The target is a glyoxalase from Saprospirales.

Target sequence: MSDSRTPQLLHLRPPVPVVLSDGMSEAERFQNTTLRPILKFQNDLLVAVFRQYIRQHKNVFASLSRAKKEAYIDHALRQDIPFRNGLIGTIVGHFTTEEYGRYLEQENELRRRIVDLLARRLKDQILNTGY

Starting minibinder sequence: EEEDEGLSEEEIEERLAKISEKQAKAAKEGNIDEFYKLAKQYAKLSRRLGLDDIEVAFWFALLQMNDRGEIDLSKIDLEEAMRRFRRAIREEQ

A model of the two together, with the target as the first chain:
């Protein structure tokens, strides 16, 4: 199936240091070649969206210990289903239609990987570089 | 509680949503004991999703009810609510 967006979508993706191996699962390969570059490209938007989420929820985040801030990010991505699905959409929206087909073949596994990568990225970007 | 074993993540999320609905009803009815009993159930089940911080789980349960318009967090003494939750957890046998 053709996708007129493919050249532009691939061009947007920054380089990401990845190590591929023959023993790597298809899901791990998709994660390293597709998900990680898109997450890096979307980084500033993801941070902005999370900062607005914090503001909409009484700014409680700022008063939490580091351990509880990490838990907050995990809980937002796992307990707040509309928020989680919105963030997943910002990643999936950057798939080519070929990539979306591959995603559907392993959708449950790849959704879990997207959520895990989002959580790790937000923890790194929010807690290590200043919130 | 024993009936929760073997559940998929989707089934756990559905059960958490049902507990949240019951919490909102207890809050509306002023049933304080039932509210905190349900808060313990919510936090305990949340661990099945890897959400081990029960105080943050309690906070997010309140946030979700507030987002749905079922409670108003600006009118709730959050420190007192957390103290009641901690007490309810400590009284667990």
């Amino acid at each position: 199936m053709s996708d007129s967006r493919t050249p532009q979508l691939l061009h947007l993706r920054p380089p990401v240091p990845v190590v591929l191996s023959d023993g790597m699962s298809e899901a791990e390969r998709f994660q390293n070649t597709t998900l990680r570059p898109i997450l890096k490209f979307q980084n500033d938007l993801l941070v902005a969206v999370f900062r607005q989420y914090i503001r909409q929820h009484k700014n409680v985040f700022a008063s939490l210990s580091r351990a509880k801030k990490e838990a907050y990010i995990d809980h937002a991505l796992r307990q707040d289903i509309p928020f989680r699905n919105g963030l997943i959409g910002t990643i999936v929206g950057h798939f080519t239609t070929e990539e979306y087909g591959r995603y559907l073949e392993q959708e449950n596994e790849l959704r879990r990987r997207i959520v895990d990568l989002l959580a790790r990225r937000l923890k790194d970007q929010i807690l290590n570089t200043g919130y | 509680e024993e009936e929760d074993e073997g559940l998929s993540e989707e089934e756990i999320e559905e059960r958490l949503a049902k507990i949240s609905e019951k919490q909102a009803k207890a809050a509306k009815e002023g049933n304080i004991d039932e509210f905190y009993k349900l808060a313990k159930q919510y936090a305990k089940l949340s661990r099945r999703l890897g959400l081990d911080d029960i105080e943050v789980a309690f906070w997010f349960a309140l946030l979700q009810m507030n987002d749905r318009g079922e409670i108003d967090l600006s009118k709730i003494d959050l420190e007192e609510a957390m103290r009641r939750f901690r007490r309810a957890i400590r009284e667990e046998q």

Every structure and outcome here is a computed prediction, not a laboratory measurement.

## Step 1: E55S and F60A

For the binder carrying E55S and F60A, predicted association is strongly disfavored relative to the starting design, our first reference. Binder Glu55 forms a salt bridge with target Lys68, and binder Phe60 rests against target Tyr53, Tyr72, His75 and Ala76. The variant cannot be placed reliably, perhaps for lack of the charge, the hydrophobic bulk or both.

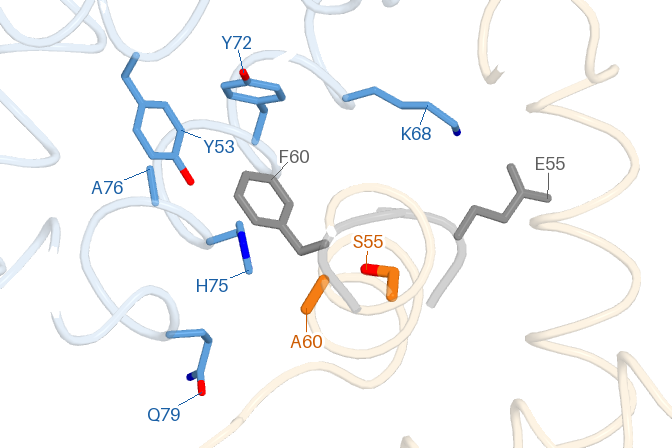
E55S and F60A (old side chains gray, new ones orange) with target Tyr53, Lys68, Tyr72 and His75 (blue). Here and below, any dashes link polar atoms that lie close in one sampled model; some don't hold up in repeat predictions, and the text doesn't count them.

## Step 2: W59L

For W59L, the predicted binding verdict is favorable. In the binder's third helix, tryptophan touches target Val60 and Tyr72, while leucine touches only Val60. A compact hydrophobic side chain may fit more comfortably here despite its shorter reach. This variant becomes the reference.

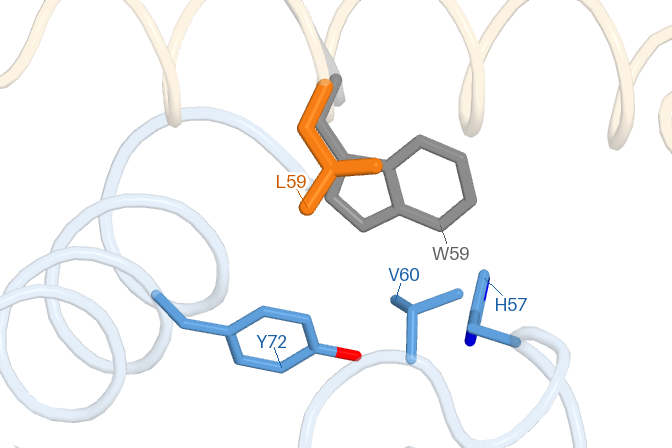
W59L with target His57, Val60 and Tyr72.

## Step 3: E55F and L78F

Versus the reference, the variant with E55F and L78F is probably a much weaker binder. Phenylalanine cannot reproduce binder Glu55's salt bridge to target Lys68, while binder Leu78, in the fourth helix, only grazes target Val60. No dependable complex emerges; the missing charge is a plausible cause, though not isolated here.

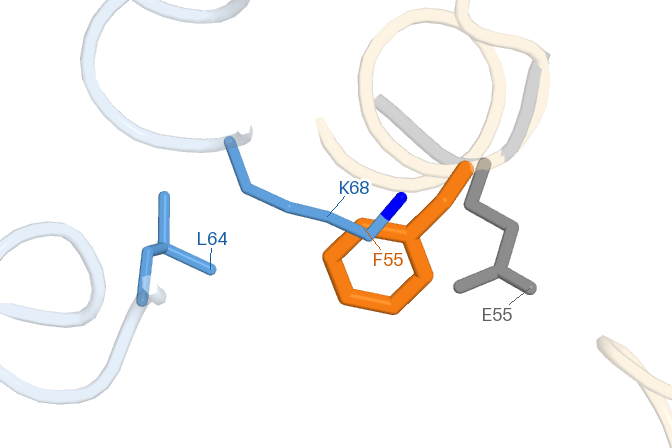
E55F with target Leu64 and Lys68.

## Step 4: E55A

The E55A variant is predicted to bind much less strongly. This replacement alone removes the carboxylate facing target Lys68 and leaves the binder's placement uncertain. All three variants lacking binder Glu55 fare badly, suggesting that the salt bridge anchors the third helix.

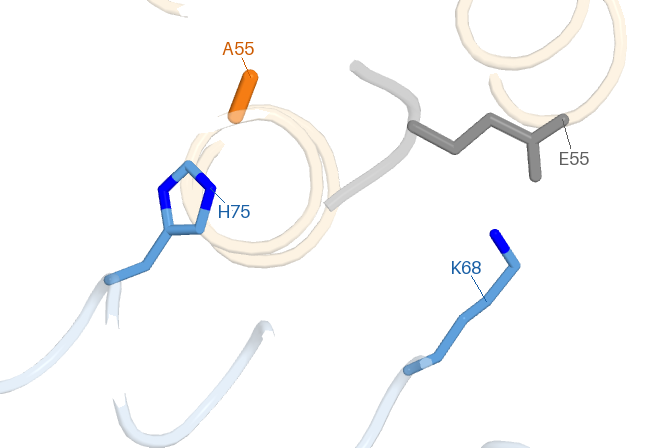
E55A laid onto the earlier design's pose, with target Lys68 and His75.

## Step 5: L51M

The L51M variant's predicted affinity decreases. Binder Leu51, in the loop before the third helix, nestles against target Asp74, His75, Arg78 and Gln79. Methionine keeps only His75 and Gln79, so branched leucine may cover this stretch of target helix better.

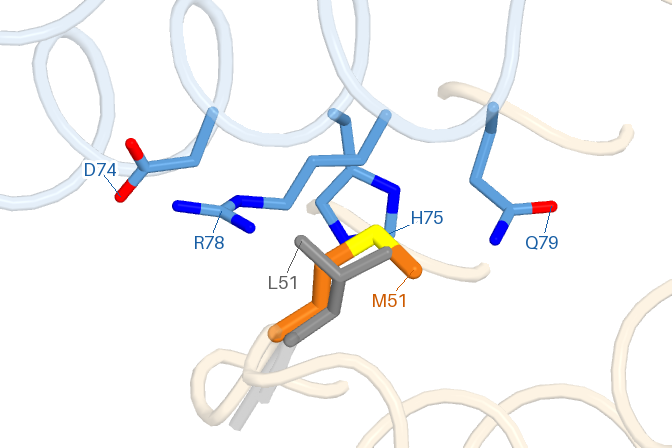
L51M with target Asp74, His75, Arg78 and Gln79.

## Step 6: L51W

In the model, L51W renders the binder far less sticky toward the target. Tryptophan meets the same target residues as leucine, so the contacts alone do not explain the drop. Its large, rigid ring may be hard to accommodate.

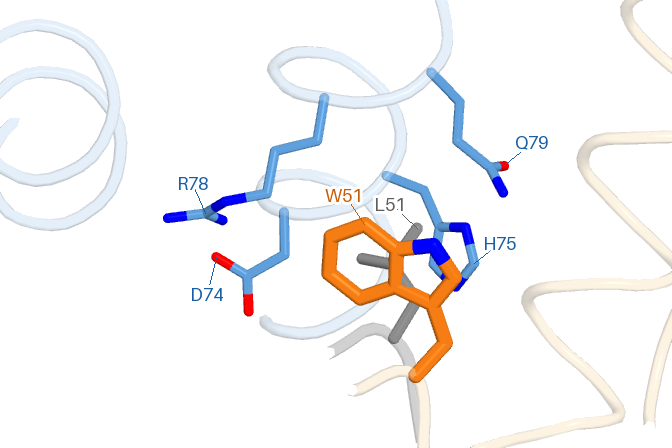
L51W with target Asp74, His75, Arg78 and Gln79.

## Step 7: A57D and F60Y

With A57D and F60Y, predicted association is strongly disfavored relative to the reference. Binder Ala57, which brushes target His75, acquires a charge, and binder Phe60 gains a hydroxyl among the target's aromatic rings. Either polar group could be costly to bury, but no reliable bound arrangement is available to check.

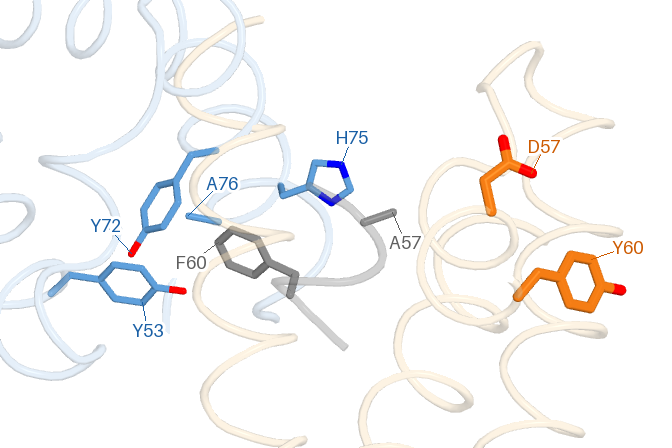
A57D and F60Y laid onto the earlier design's pose, with target Tyr53, Tyr72, His75 and Ala76.

## Step 8: V56T and F60R

For V56T and F60R, the computed binding verdict is very unfavorable. Binder Val56 lies against target Lys68, Ala71, Tyr72 and His75, beside the patch that binder Phe60 covers. The variant finds no convincing position, possibly because a hydroxyl and a positive charge now intrude on nonpolar packing.

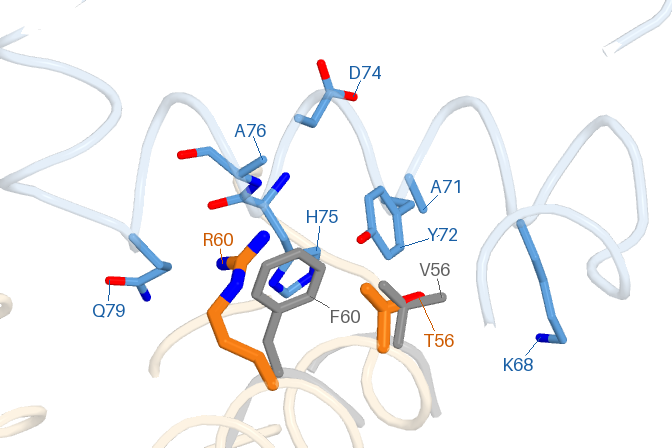
V56T and F60R laid onto the earlier design's pose, with target Lys68, Ala71, Tyr72, His75 and Ala76.

## Step 9: Y42Q and L51Y

Versus the reference, the variant with Y42Q and L51Y is expected to be a far weaker binder. In the binder's second helix, Gln42 loses tyrosine's faint contact with target Gln79. Binder Tyr51 hydrogen-bonds to Gln79 but gives up target Asp74 and Arg78. Binder Glu13's salt bridge to target Arg84 and binder Gln64's hydrogen bond to the Gln79 backbone also vanish, suggesting a wider shift.

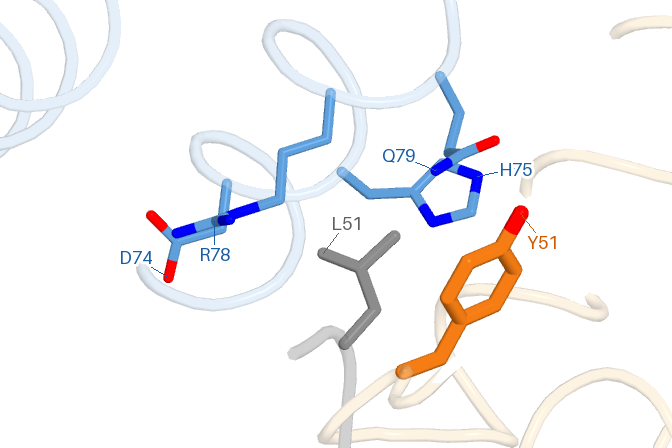
L51Y with target Asp74, His75, Arg78 and Gln79.

## Step 10: F60M

The F60M variant is predicted to bind more strongly. Methionine keeps the contacts with target Tyr53, Tyr72, His75 and Ala76, while binder Tyr42 and Gln64 gain packing against target Gln79 and Asp80, respectively. A flexible but still sizable hydrophobic side chain may let the helix settle better. F60M joins W59L in the reference.

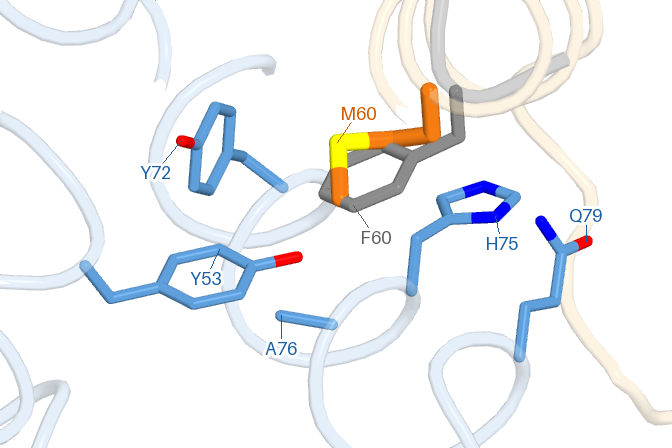
F60M with target Tyr53, Tyr72, His75 and Ala76.

## Step 11: L49W

The L49W variant's computed affinity falls sharply. Binder Leu49, in the second helix, only skims target Arg78, whereas tryptophan lies against it. This fuller contact leaves the decline unexplained, and cautions against equating more contact with a better design.

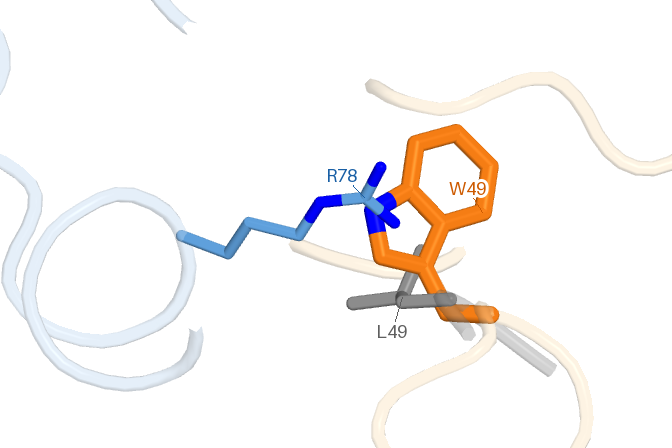
L49W with target Arg78.

## Step 12: L59Q

L59Q is predicted to make the binder much less sticky toward the target. Binder Leu59 makes a hydrophobic contact with target Val60; with glutamine, the complex is poorly defined. A polar amide is probably an ill-suited partner for valine, whose side chain offers no hydrogen bonds.

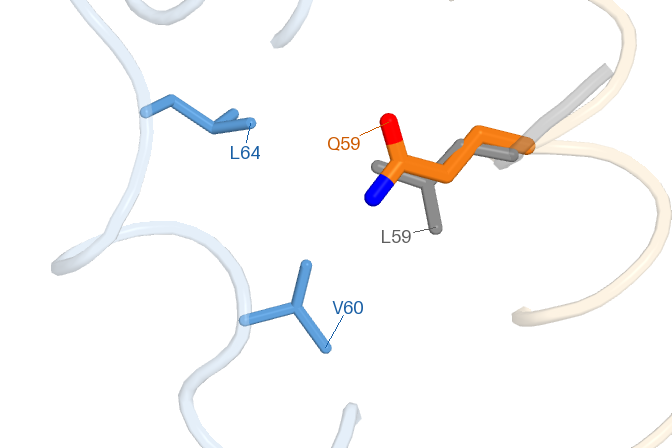
L59Q with target Val60 and Leu64.

## Step 13: L51I and L63D

For the binder carrying L51I and L63D, modelled association is heavily disfavored relative to the reference. Binder Ile51 trades target Asp74 for Gln79. Binder Asp63 keeps leucine's contact with target His57, reaches Val60 and hydrogen-bonds to Tyr72, while binder Gln64 loses target Asp80. Altered branching or a partly buried charge could be responsible.

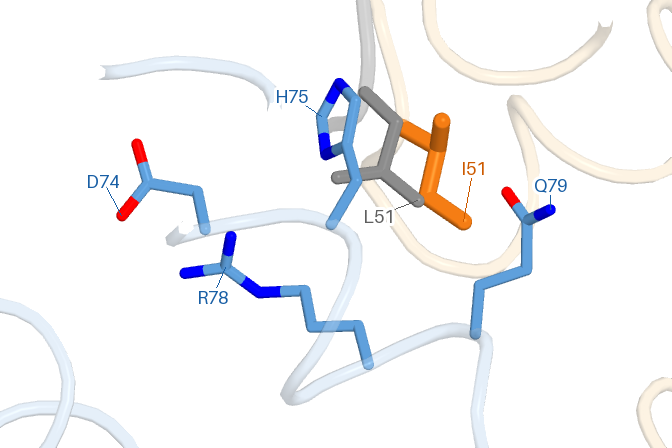
L51I with target Asp74, His75, Arg78 and Gln79.

## Step 14: L59Y

For L59Y, the predicted binding verdict is strongly unfavorable. Tyrosine still touches target Val60, and binder Leu49 gains a backbone hydrogen bond to target Arg78, so the contacts give no clear reason. As with the original tryptophan, a ring may fit less well than leucine.

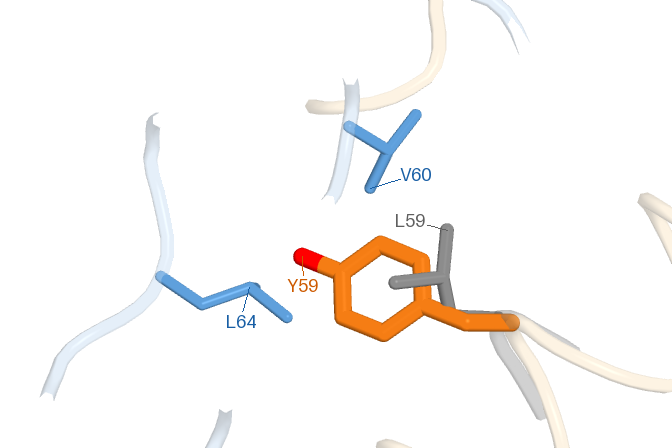
L59Y with target Val60 and Leu64.

## Step 15: S46N and Q64I

Versus the reference, the variant with S46N and Q64I is predicted to be the stronger binder. Binder Asn46, in the second helix, reaches target Gln79, where serine has no lasting contact. Binder Ile64 gives up the hydrogen bond to the Gln79 backbone but rests against both target Gln79 and Asp80. Binder Tyr42 also lets go of Gln79. The new packing may outweigh these losses, though neither replacement can be credited alone. Both enter the reference.

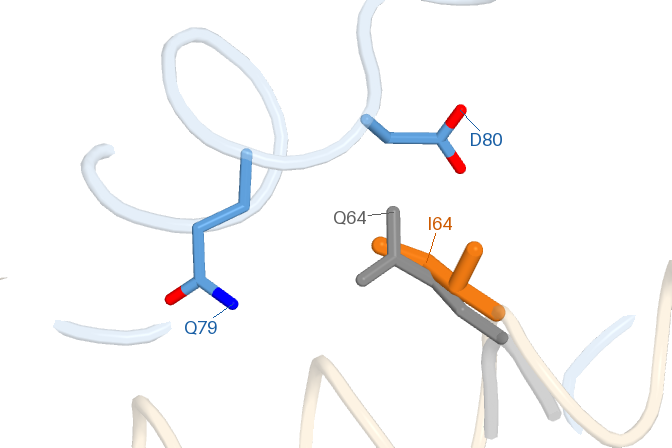
Q64I with target Gln79 and Asp80.

## Step 16: L59I

The L59I variant is expected to bind far less strongly. Leucine sits against target Val60, whereas isoleucine merely grazes target Val60 and Leu64. Binder Asp53 loses packing against target Lys68, although binder Tyr42 regains its hydrogen bond to target Gln79. Since these side chains are isomers, shape appears to matter as well as hydrophobicity.

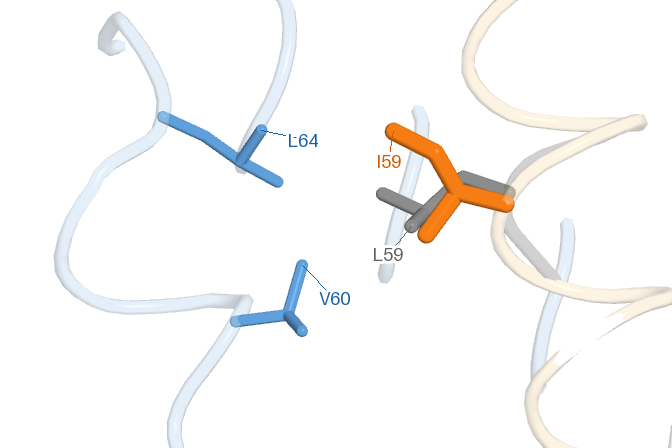
L59I with target Val60 and Leu64.

## Step 17: L51Q

The L51Q variant's modelled affinity drops steeply. Glutamine holds none of leucine's contacts with target Asp74, His75, Arg78 and Gln79, perhaps because its amide prefers water. Binder Ala57 gains target His75, but binder Asn46 loses Gln79 and binder Glu9 loses its salt bridge to Arg78.

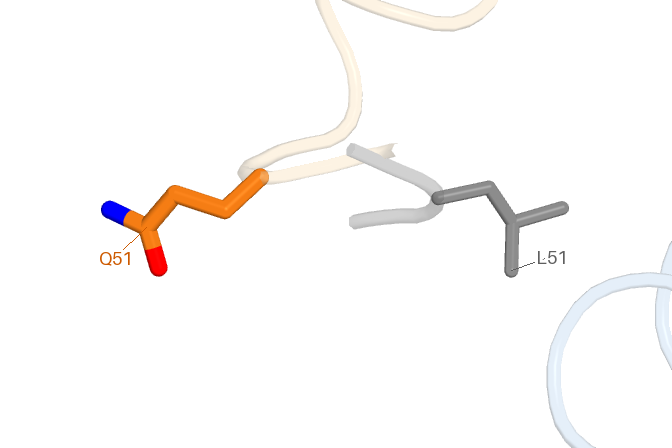
L51Q with the old binder laid onto the new pose, and no target residue close enough to draw.

## Step 18: A61Y

In the prediction, A61Y leaves the binder much less sticky toward the target. At this third-helix position, both alanine and tyrosine only brush target Gln79, so local contacts explain little. Binder Glu9 again loses its salt bridge to target Arg78, hinting that the added bulk shifts the binder.

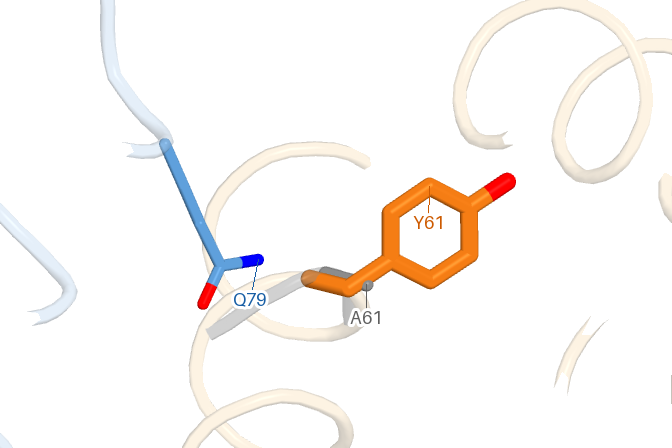
A61Y with target Gln79.

## What the predictions favor

The best design carries S46N, W59L, F60M and Q64I. Its interface is modelled with confidence, and it is predicted to bind far better than the start.

Final sequence: EEEDEGLSEEEIEERLAKISEKQAKAAKEGNIDEFYKLAKQYAKLNRRLGLDDIEVAFLMALLIMNDRGEIDLSKIDLEEAMRRFRRAIREEQ

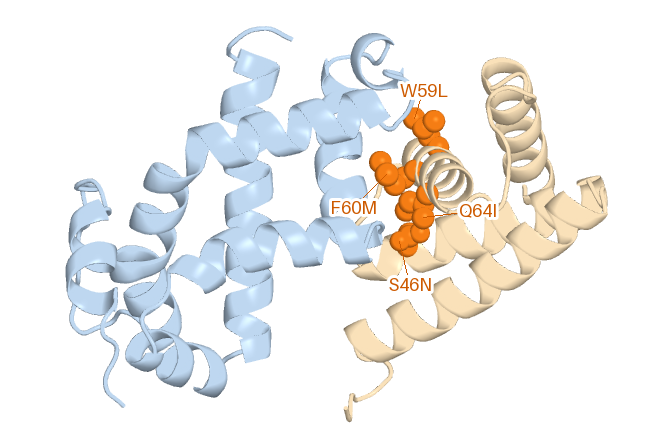
The final complex, with the target pale blue, the binder pale orange and side chains that differ from the start as orange spheres.

The binder's third helix and the loop before it carry most of the interface. The predictions favor medium-sized hydrophobic side chains there: Leu51 against target Asp74, His75, Arg78 and Gln79; Leu59 against target Val60; and Met60 against target Tyr72, His75 and Ala76. Binder Val56 and Leu63 extend this surface, though neither is tested alone. Binder Asn46 and Ile64 are favored as a pair around target Gln79.

Around this core, the predictions favor acidic residues facing the target's basic ones, most clearly binder Glu55 opposite target Lys68. Binder Asp53, Glu9 and Glu13 also pair with target Lys68, Arg78 and Arg84, respectively.

On the binder, the predictions argue against removing the charge at 55, adding large rings at 49, 51, 59 or 61, and putting polar side chains into the hydrophobic contacts. At 51 and 59, they prefer leucine even to similarly sized hydrophobic replacements.